# An antibody against an MmcQ/YjbR family protein

The site on this MmcQ/YjbR family DNA-binding protein from Bacteroidota posed a mixed chemical problem. Phenylalanines and leucines lay among lysines, aspartates and asparagines, many of them in loops, so an antibody had to cover greasy surface without stranding the polar groups beside it. All structures and effects described here came from a predictive model, and real binding may differ.

Target sequence: MDIEKFRLFCLSLPDTDEGMPFQGFFLNSRSILVFYVHSKMFCLLDIDNFESCTIKCHTDKIEELKDKYLAVANPFNLSKKHWISVGFDKDLSDEKILKLVEDSYELVKKNPKKN

Starting antibody Fv: VH: EVQLVESGGGLVQPGGSLRLSCAASGFTFSNYKMNWVRQAPGKGLEWVGEIWNYANDGTTHYAESVKGRFTISRDDSKNSLYLQMNSLKTEDTAVYYCARFFSLGDIGTSNDDNDNPWGQGTTVTVSS VL: DIVMTQTPLSLSVTPGQPASISCKSSQSLNAFNGSIMLNWVLQKPGQSPQRLIYEVSNRASGVPDRFSGSGSGTDFTLKISRVEAEDVGVYYCMQQDDLTTFGQGTKLEIK

This is the structural model for those sequences.
């Protein structure tokens, strides 16, 4: 997976934004880039250690994906009921990973809390 | 100065209800996941539950001991965290703390900032 | 749920002597870039809890260097190289890998 290609894909989705909110937070999280839709997180990645991304997933699909793919694992410090880690250059193609990222975007976009 | 102040504790009979409040000041409350923790008399700390910030969809999670009876909510416009306690049991007797634990989903926070602030607590007594 | 088990539950120490507290999780805590969400919290008598150690081994601001933490997987340890009177209180390990859970606490007293 190419990091700039991945970043541009996330930003090509409508109403998205990016940020690095964790500088100085964890000793090993200063390089975490976060993608948002309507100010809600849908994808996180470490730009210095570009080995995986973290995305939202339907709760009822999480165990199936983790059982089926070595690339799919539990997230760090996020809800295991709503998030997965997806490793690059393993048993999922780049195209399938980007589809999972798009699915996360759609899931987060469809769940806005009204003011 | 960062402060968390709990209120709303009191004496209630088993089966009753009580609502706790936590007023936050000195930080951007809407950026943070918030927690409730309790401590029964002479006992250790027990996590009660959490509510995530808006960036994480306001998602809530609860300890099994309170699931279905307790509801956590927040009002970011009032910098306030709430705990609605229903179907109270004598086992729920405790000091209740609101607390900010840092989390990956928090916005603009630093782990090197002074702390994970805890309030001073409010006492709930469930007695017949 | 991840259960955190501390030993000992009570510790009486002569000032100037070392102390060691063990914390064991019911399942391995995940590491991310070498970070594990295992913290130590101190509750001094009559006070609210306060953070002591974060991410296994990092001292919170203002914590003396006589406090040290170590461990990985399921086994974690807090050490005090020389106990002082101000160290009295209850020490909790706390995991944030899957939700949040505390150990039972270890009460430290001066002998």

Residues are numbered sequentially along each chain, not by an antibody scheme, and the antibody's are marked heavy or light. Each step edited the reference, the best design up to that point, and was compared with it.

## The loops surrounding the site

The first step was heavy G58→Y in CDR-H2, where the glycine had no steady contact with the target. The edit was predicted to strengthen binding and entered the reference. The tyrosine found no steady partner either, although heavy F102 gained packing against target F22. The contacts did not clearly explain the gain.

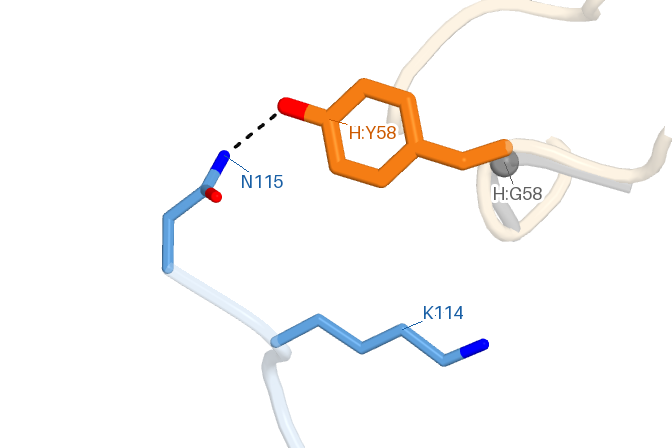
Heavy G58→Y near target K114 and N115, with the old side chain gray, the new one orange and the target's residues blue. The close-ups each come from a single predicted structure, whose polar contacts are dashed; only those that persist from model to model count as bonds in the text.

Heavy D112→N removed a charge from a CDR-H3 residue that only grazed target G24. Predicted binding was about the same, and the reference stood. The asparagine made no lasting contact, while heavy Y54 gained a hydrogen bond to the backbone of target H38. This peripheral charge seemed to matter little.

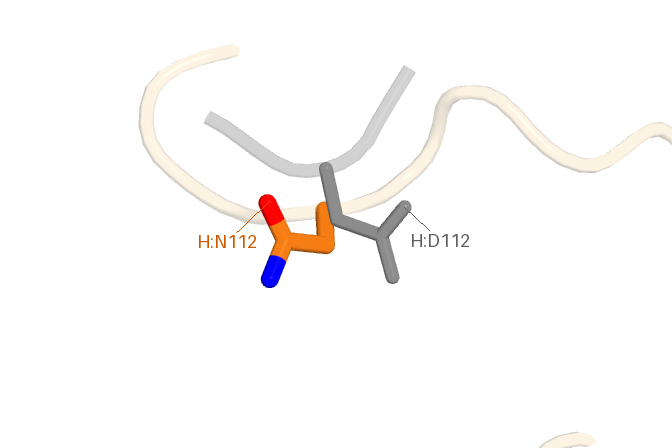
Heavy D112→N, with no target residue near enough to be drawn.

Light F32→Y added a hydroxyl to a CDR-L1 ring that rested on target I32 and F76. The result was neither a better nor a poorer predicted binder and was not kept. The tyrosine stayed on F76 and traded I32 for packing and a hydrogen bond with target D46. Elsewhere, heavy A55 gained packing on target M41 and heavy F102 left target F22, so gains and losses may have cancelled.

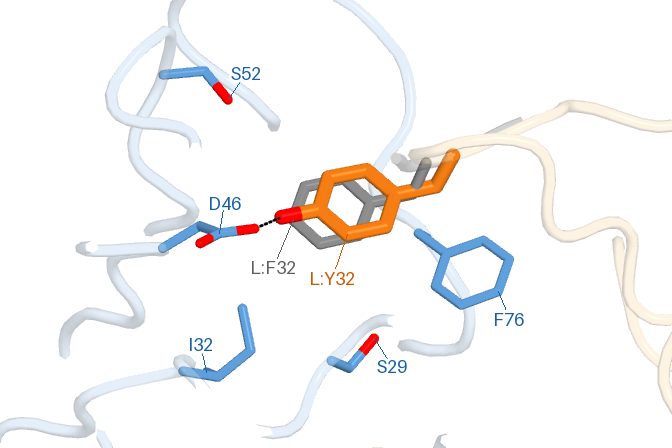
Light F32→Y among target I32, D46 and F76.

In CDR-H3, heavy N111→H replaced an asparagine that brushed target G24. Predicted binding hardly moved, so the asparagine stayed. The histidine lay against target F25 and L27 and hydrogen-bonded to the F25 backbone, and light F32 and S35 picked up target F26. Heavy F102, however, lost target F22 and F26, which suggested that packing had merely been redistributed.

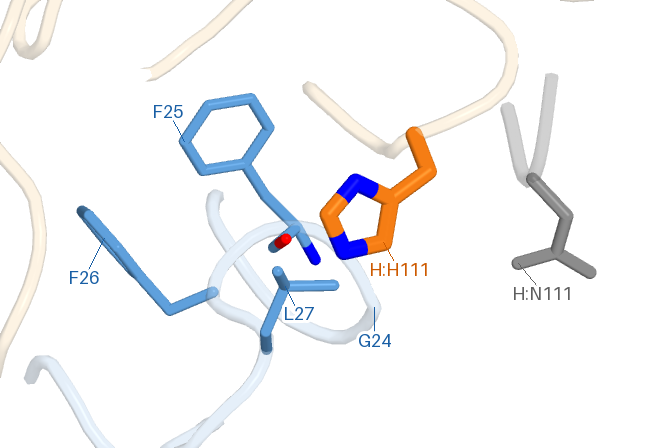
Heavy N111→H beside target G24, F25, F26 and L27, with the old binder laid onto the new pose.

## The polar side chains of the light chain

Light D97→K reversed the charge of a CDR-L3 aspartate that formed a salt bridge with target K80. This gave a far poorer predicted binder and was discarded. The complex could not be placed reliably, leaving the new contacts unknown. Repulsion between the new lysine and K80 was a likely cause.

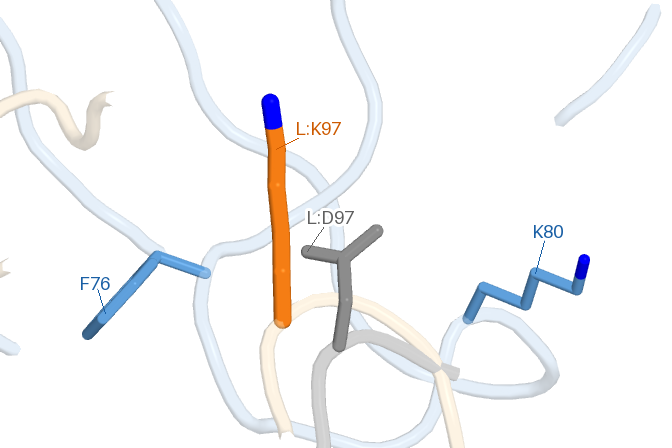
Light D97→K with target F76 and K80.

The next step, light N33→M, changed a CDR-L1 asparagine that hydrogen-bonded to target D46 and N49 and lay against the latter. It was predicted to weaken binding greatly, and the reference was unchanged. No dependable binding geometry emerged. Methionine cannot donate hydrogen bonds from its side chain as an amide does, so it probably left these polar partners unsatisfied.

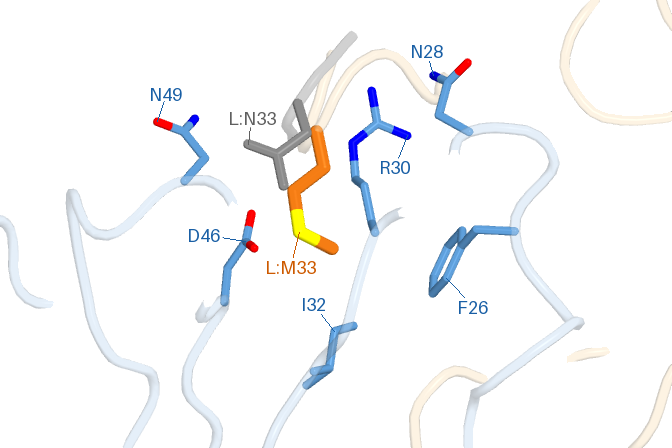
Light N33→M near target N28, I32, D46 and N49.

Light S35→T added a methyl group to a serine in the same loop, one that touched and hydrogen-bonded to target N28. With predicted binding essentially unchanged, the serine was retained. The threonine leaned on target F76 instead, and light D98 gained a salt bridge with target K80. The exchange of partners appeared to be an even one.

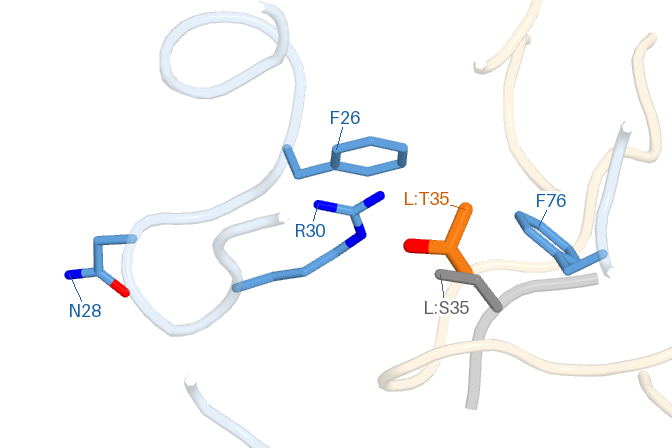
Light S35→T with target F26, N28 and F76.

## CDR-H3 and the middle of CDR-L1

Heavy S103→G removed a small CDR-H3 side chain in faint contact with target F22 and N77. The variant was a poorer predicted binder and was dropped. Its position on the target was uncertain. Since the serine touched so little, the cost may have come from glycine's flexibility loosening the loop between heavy F102 and L104.

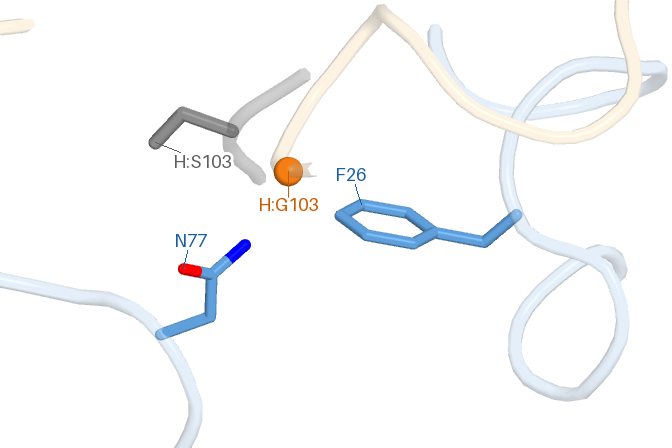
Heavy S103→G beside target F26 and N77.

Light G34→R put a long, charged side chain where a CDR-L1 glycine had just reached target N28. Binding was predicted to weaken, so the glycine remained. The arginine only skimmed target N28 and N49; light D98 gained a salt bridge with target K80, but heavy F102 lost target F22. The arginine may have disturbed a backbone shape suited to glycine while offering little in return.

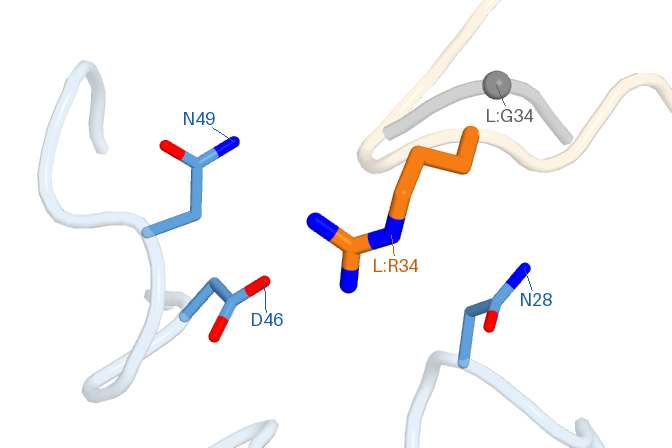
Light G34→R near target N28, D46 and N49.

Light N33→L exchanged the amide that bonded to target D46 and N49 for a hydrocarbon of similar size. A far poorer predicted binder resulted, with no trustworthy arrangement of the complex, and it was set aside. That leucine and methionine both fared so badly suggested the position needed hydrogen bonding more than bulk.

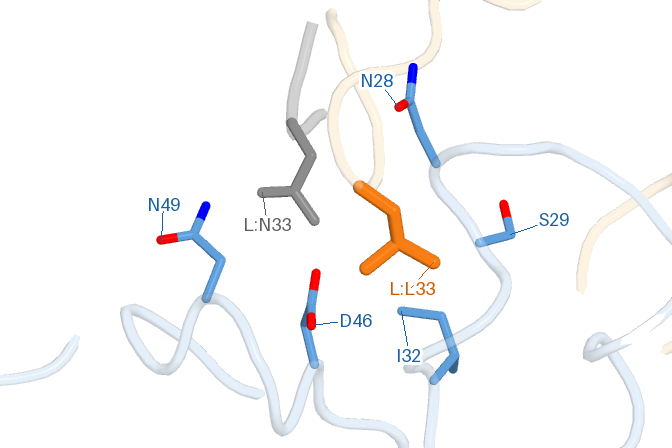
Light N33→L near target I32, D46 and N49, with the variant laid onto the earlier design's pose.

Heavy L104→E altered a CDR-H3 leucine nestled among target F22, F76, N77 and L78, its backbone hydrogen-bonded to N77. The edit was predicted to weaken binding sharply and was not adopted. No reliable contacts could be read. A carboxylate in this largely hydrophobic pocket would probably have shed its water without finding a compensating charge.

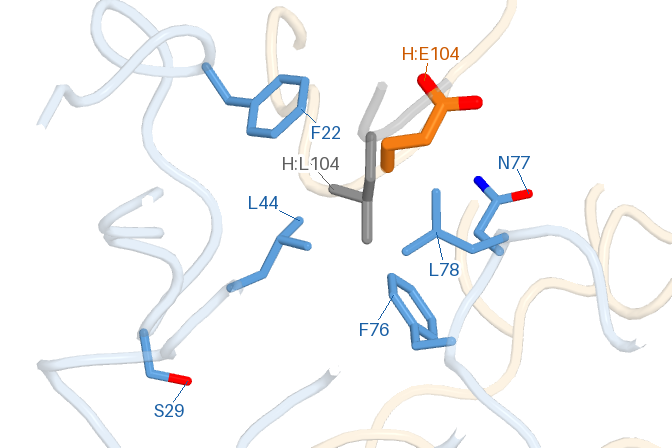
Heavy L104→E among target F22, L44, F76, N77 and L78.

Further along that loop, heavy D106→G removed an aspartate with only marginal contact to target P21, F22 and F25. This made a much poorer predicted binder, and the reference held. The binding geometry was unresolved, and the old contacts did not explain so large an effect. As at heavy position 103, glycine may have unsettled the loop.

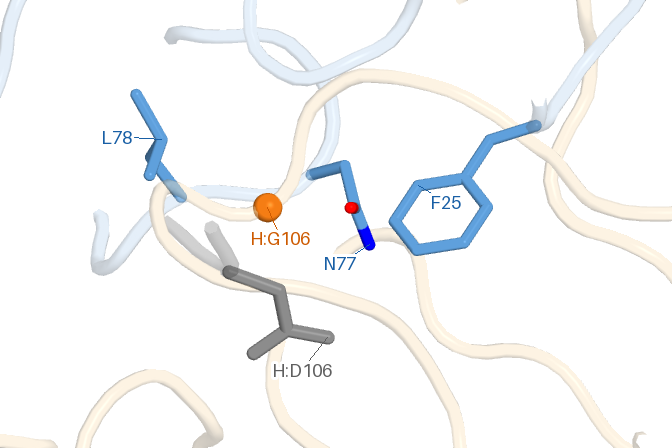
Heavy D106→G near target F25, N77 and L78, with the variant laid onto the earlier design's pose.

## CDR-L1 and the target loop around F76

Light N30→R lengthened a CDR-L1 residue that lay just within reach of target N74, P75, F76 and K80. It was predicted to strengthen binding greatly, and this design became the reference. The arginine hydrogen-bonded to the backbone of N74 and P75 and stretched against F76. Its length probably carried hydrogen-bond donors to carbonyls that asparagine could not engage.

The surroundings shifted too. Heavy H61 gained packing on target S79, light F32 on target L44, and light N33 on target I32. Light N33 lost its bond to target N49, light M37 left target N77, and light D97 lost its salt bridge with target K80. That bridge therefore seemed dispensable, which favored repulsion as the explanation for light D97→K.

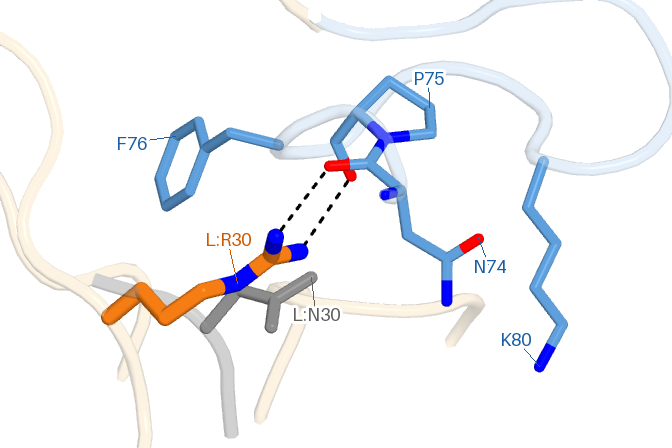
Light N30→R with target N74, P75, F76 and K80.

Light R30→Y then put an aromatic ring in place of the arginine that bonded to the target N74 and P75 backbone and lay on F76. The tyrosine variant was a far poorer predicted binder, so arginine was kept. Packing on F76 survived, but the backbone hydrogen bonds vanished, several surrounding contacts reverted, and heavy F102 lost target F22. Covering F76 was apparently not enough without those bonds.

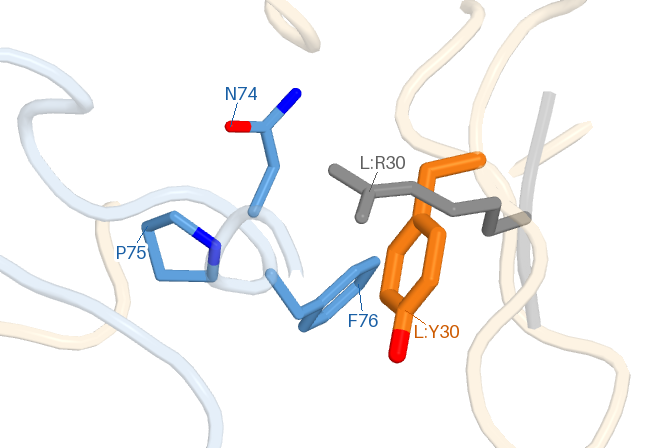
Light R30→Y beside target N74, P75 and F76.

Light M37→F changed a CDR-L1 methionine that rested on target F76. This produced a better predicted binder and was carried forward. The phenylalanine contacted both F76 and target N77, while heavy T59 gained packing on target H82 and heavy N111 lost it on target F25. A rigid, flat ring plausibly fitted this surface better than a flexible chain.

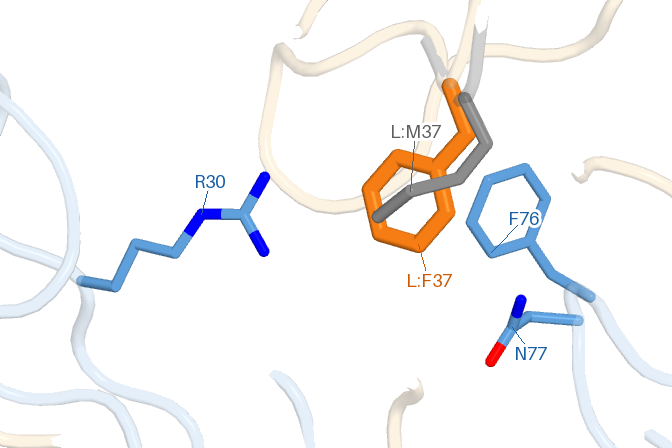
Light M37→F with target R30, F76 and N77.

## The heavy chain beside the target's strands

Heavy D57→W replaced a CDR-H2 aspartate that lay against target K40 and formed salt bridges with it and target K56. The edit was predicted to weaken binding, and the aspartate stayed. The tryptophan touched target K56, H82, L107 and N111, hydrogen-bonding to the last, and heavy S30, W52 and A55 found new contacts. But the salt bridges were gone, as were the backbone bond between heavy A55 and target M41 and the packing of heavy Y54 and H61 on target S39 and S79, respectively. The added surface probably could not repay the lost charge and backbone pairing.

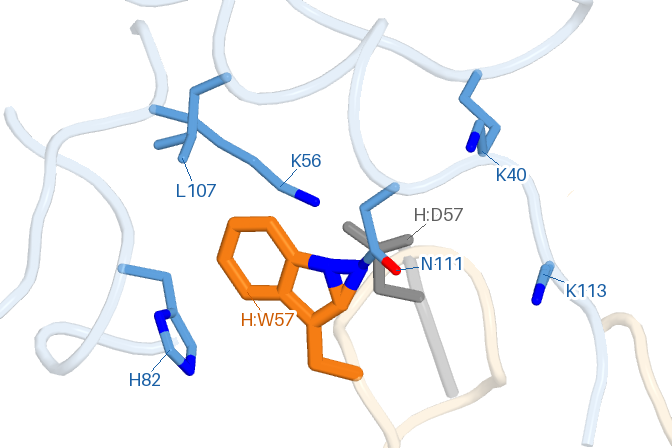
Heavy D57→W among target K40, K56, H82, L107 and N111.

Heavy I107→L moved the branch point of a CDR-H3 side chain that scarcely met target P21 and Y36. Predicted binding stayed about level, and the reference kept its isoleucine. The leucine did settle against Y36, but that contact seemed to add little.

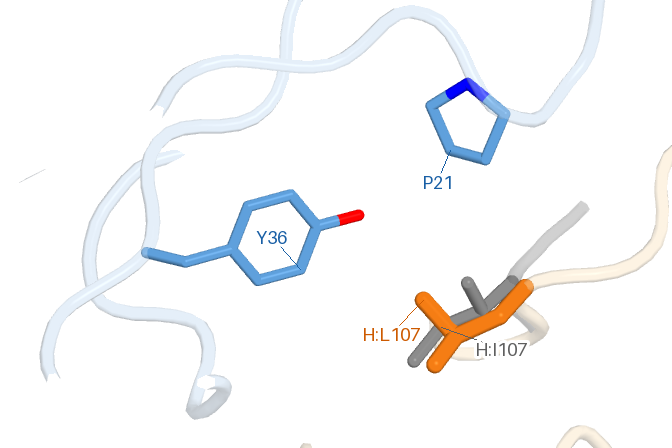
Heavy I107→L near target P21 and Y36.

## The interface as a whole

The best design carried heavy G58→Y, light N30→R and light M37→F. It was a far better predicted binder than the start, with a confidently modelled interface in which heavy Y58 lay against target N115.

Its sequence: VH: EVQLVESGGGLVQPGGSLRLSCAASGFTFSNYKMNWVRQAPGKGLEWVGEIWNYANDYTTHYAESVKGRFTISRDDSKNSLYLQMNSLKTEDTAVYYCARFFSLGDIGTSNDDNDNPWGQGTTVTVSS VL: DIVMTQTPLSLSVTPGQPASISCKSSQSLRAFNGSIFLNWVLQKPGQSPQRLIYEVSNRASGVPDRFSGSGSGTDFTLKISRVEAEDVGVYYCMQQDDLTTFGQGTKLEIK

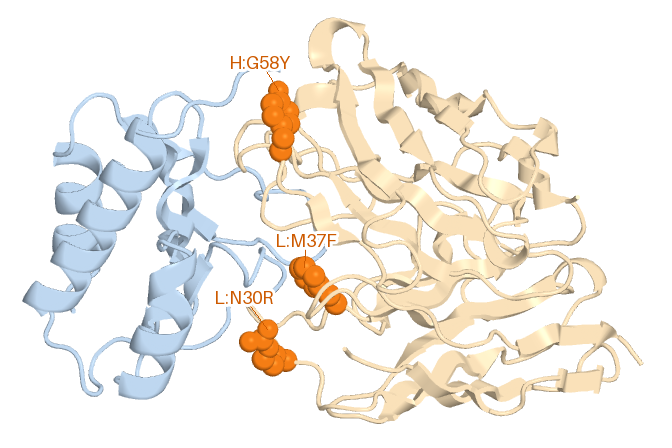
The whole final complex, with the target pale blue, the binder pale orange and the side chains that differ from the start as orange spheres.

The predictions favored a close grip on the target loop from N74 to L78: arginine at light 30 to bond with its backbone, phenylalanine at light 37 against F76 and N77, and hydrophobic leucine at heavy 104 between that loop and target F22. Either phenylalanine or tyrosine served at light 32, and heavy F102 covered target F22, F25 and F26. Around this core, they favored an amide at light 33 facing target D46, an aspartate at heavy 57 paired with target K40 and K56, and tyrosine over glycine at heavy 58.

They disfavored a positive charge at light 97 near target K80, a carboxylate at heavy 104, hydrophobic replacements at light 33 or heavy 57, tyrosine at light 30 and arginine at light 34. They also argued against glycine at heavy 103 or 106, where side chains that hardly met the target may have been holding the loop in shape.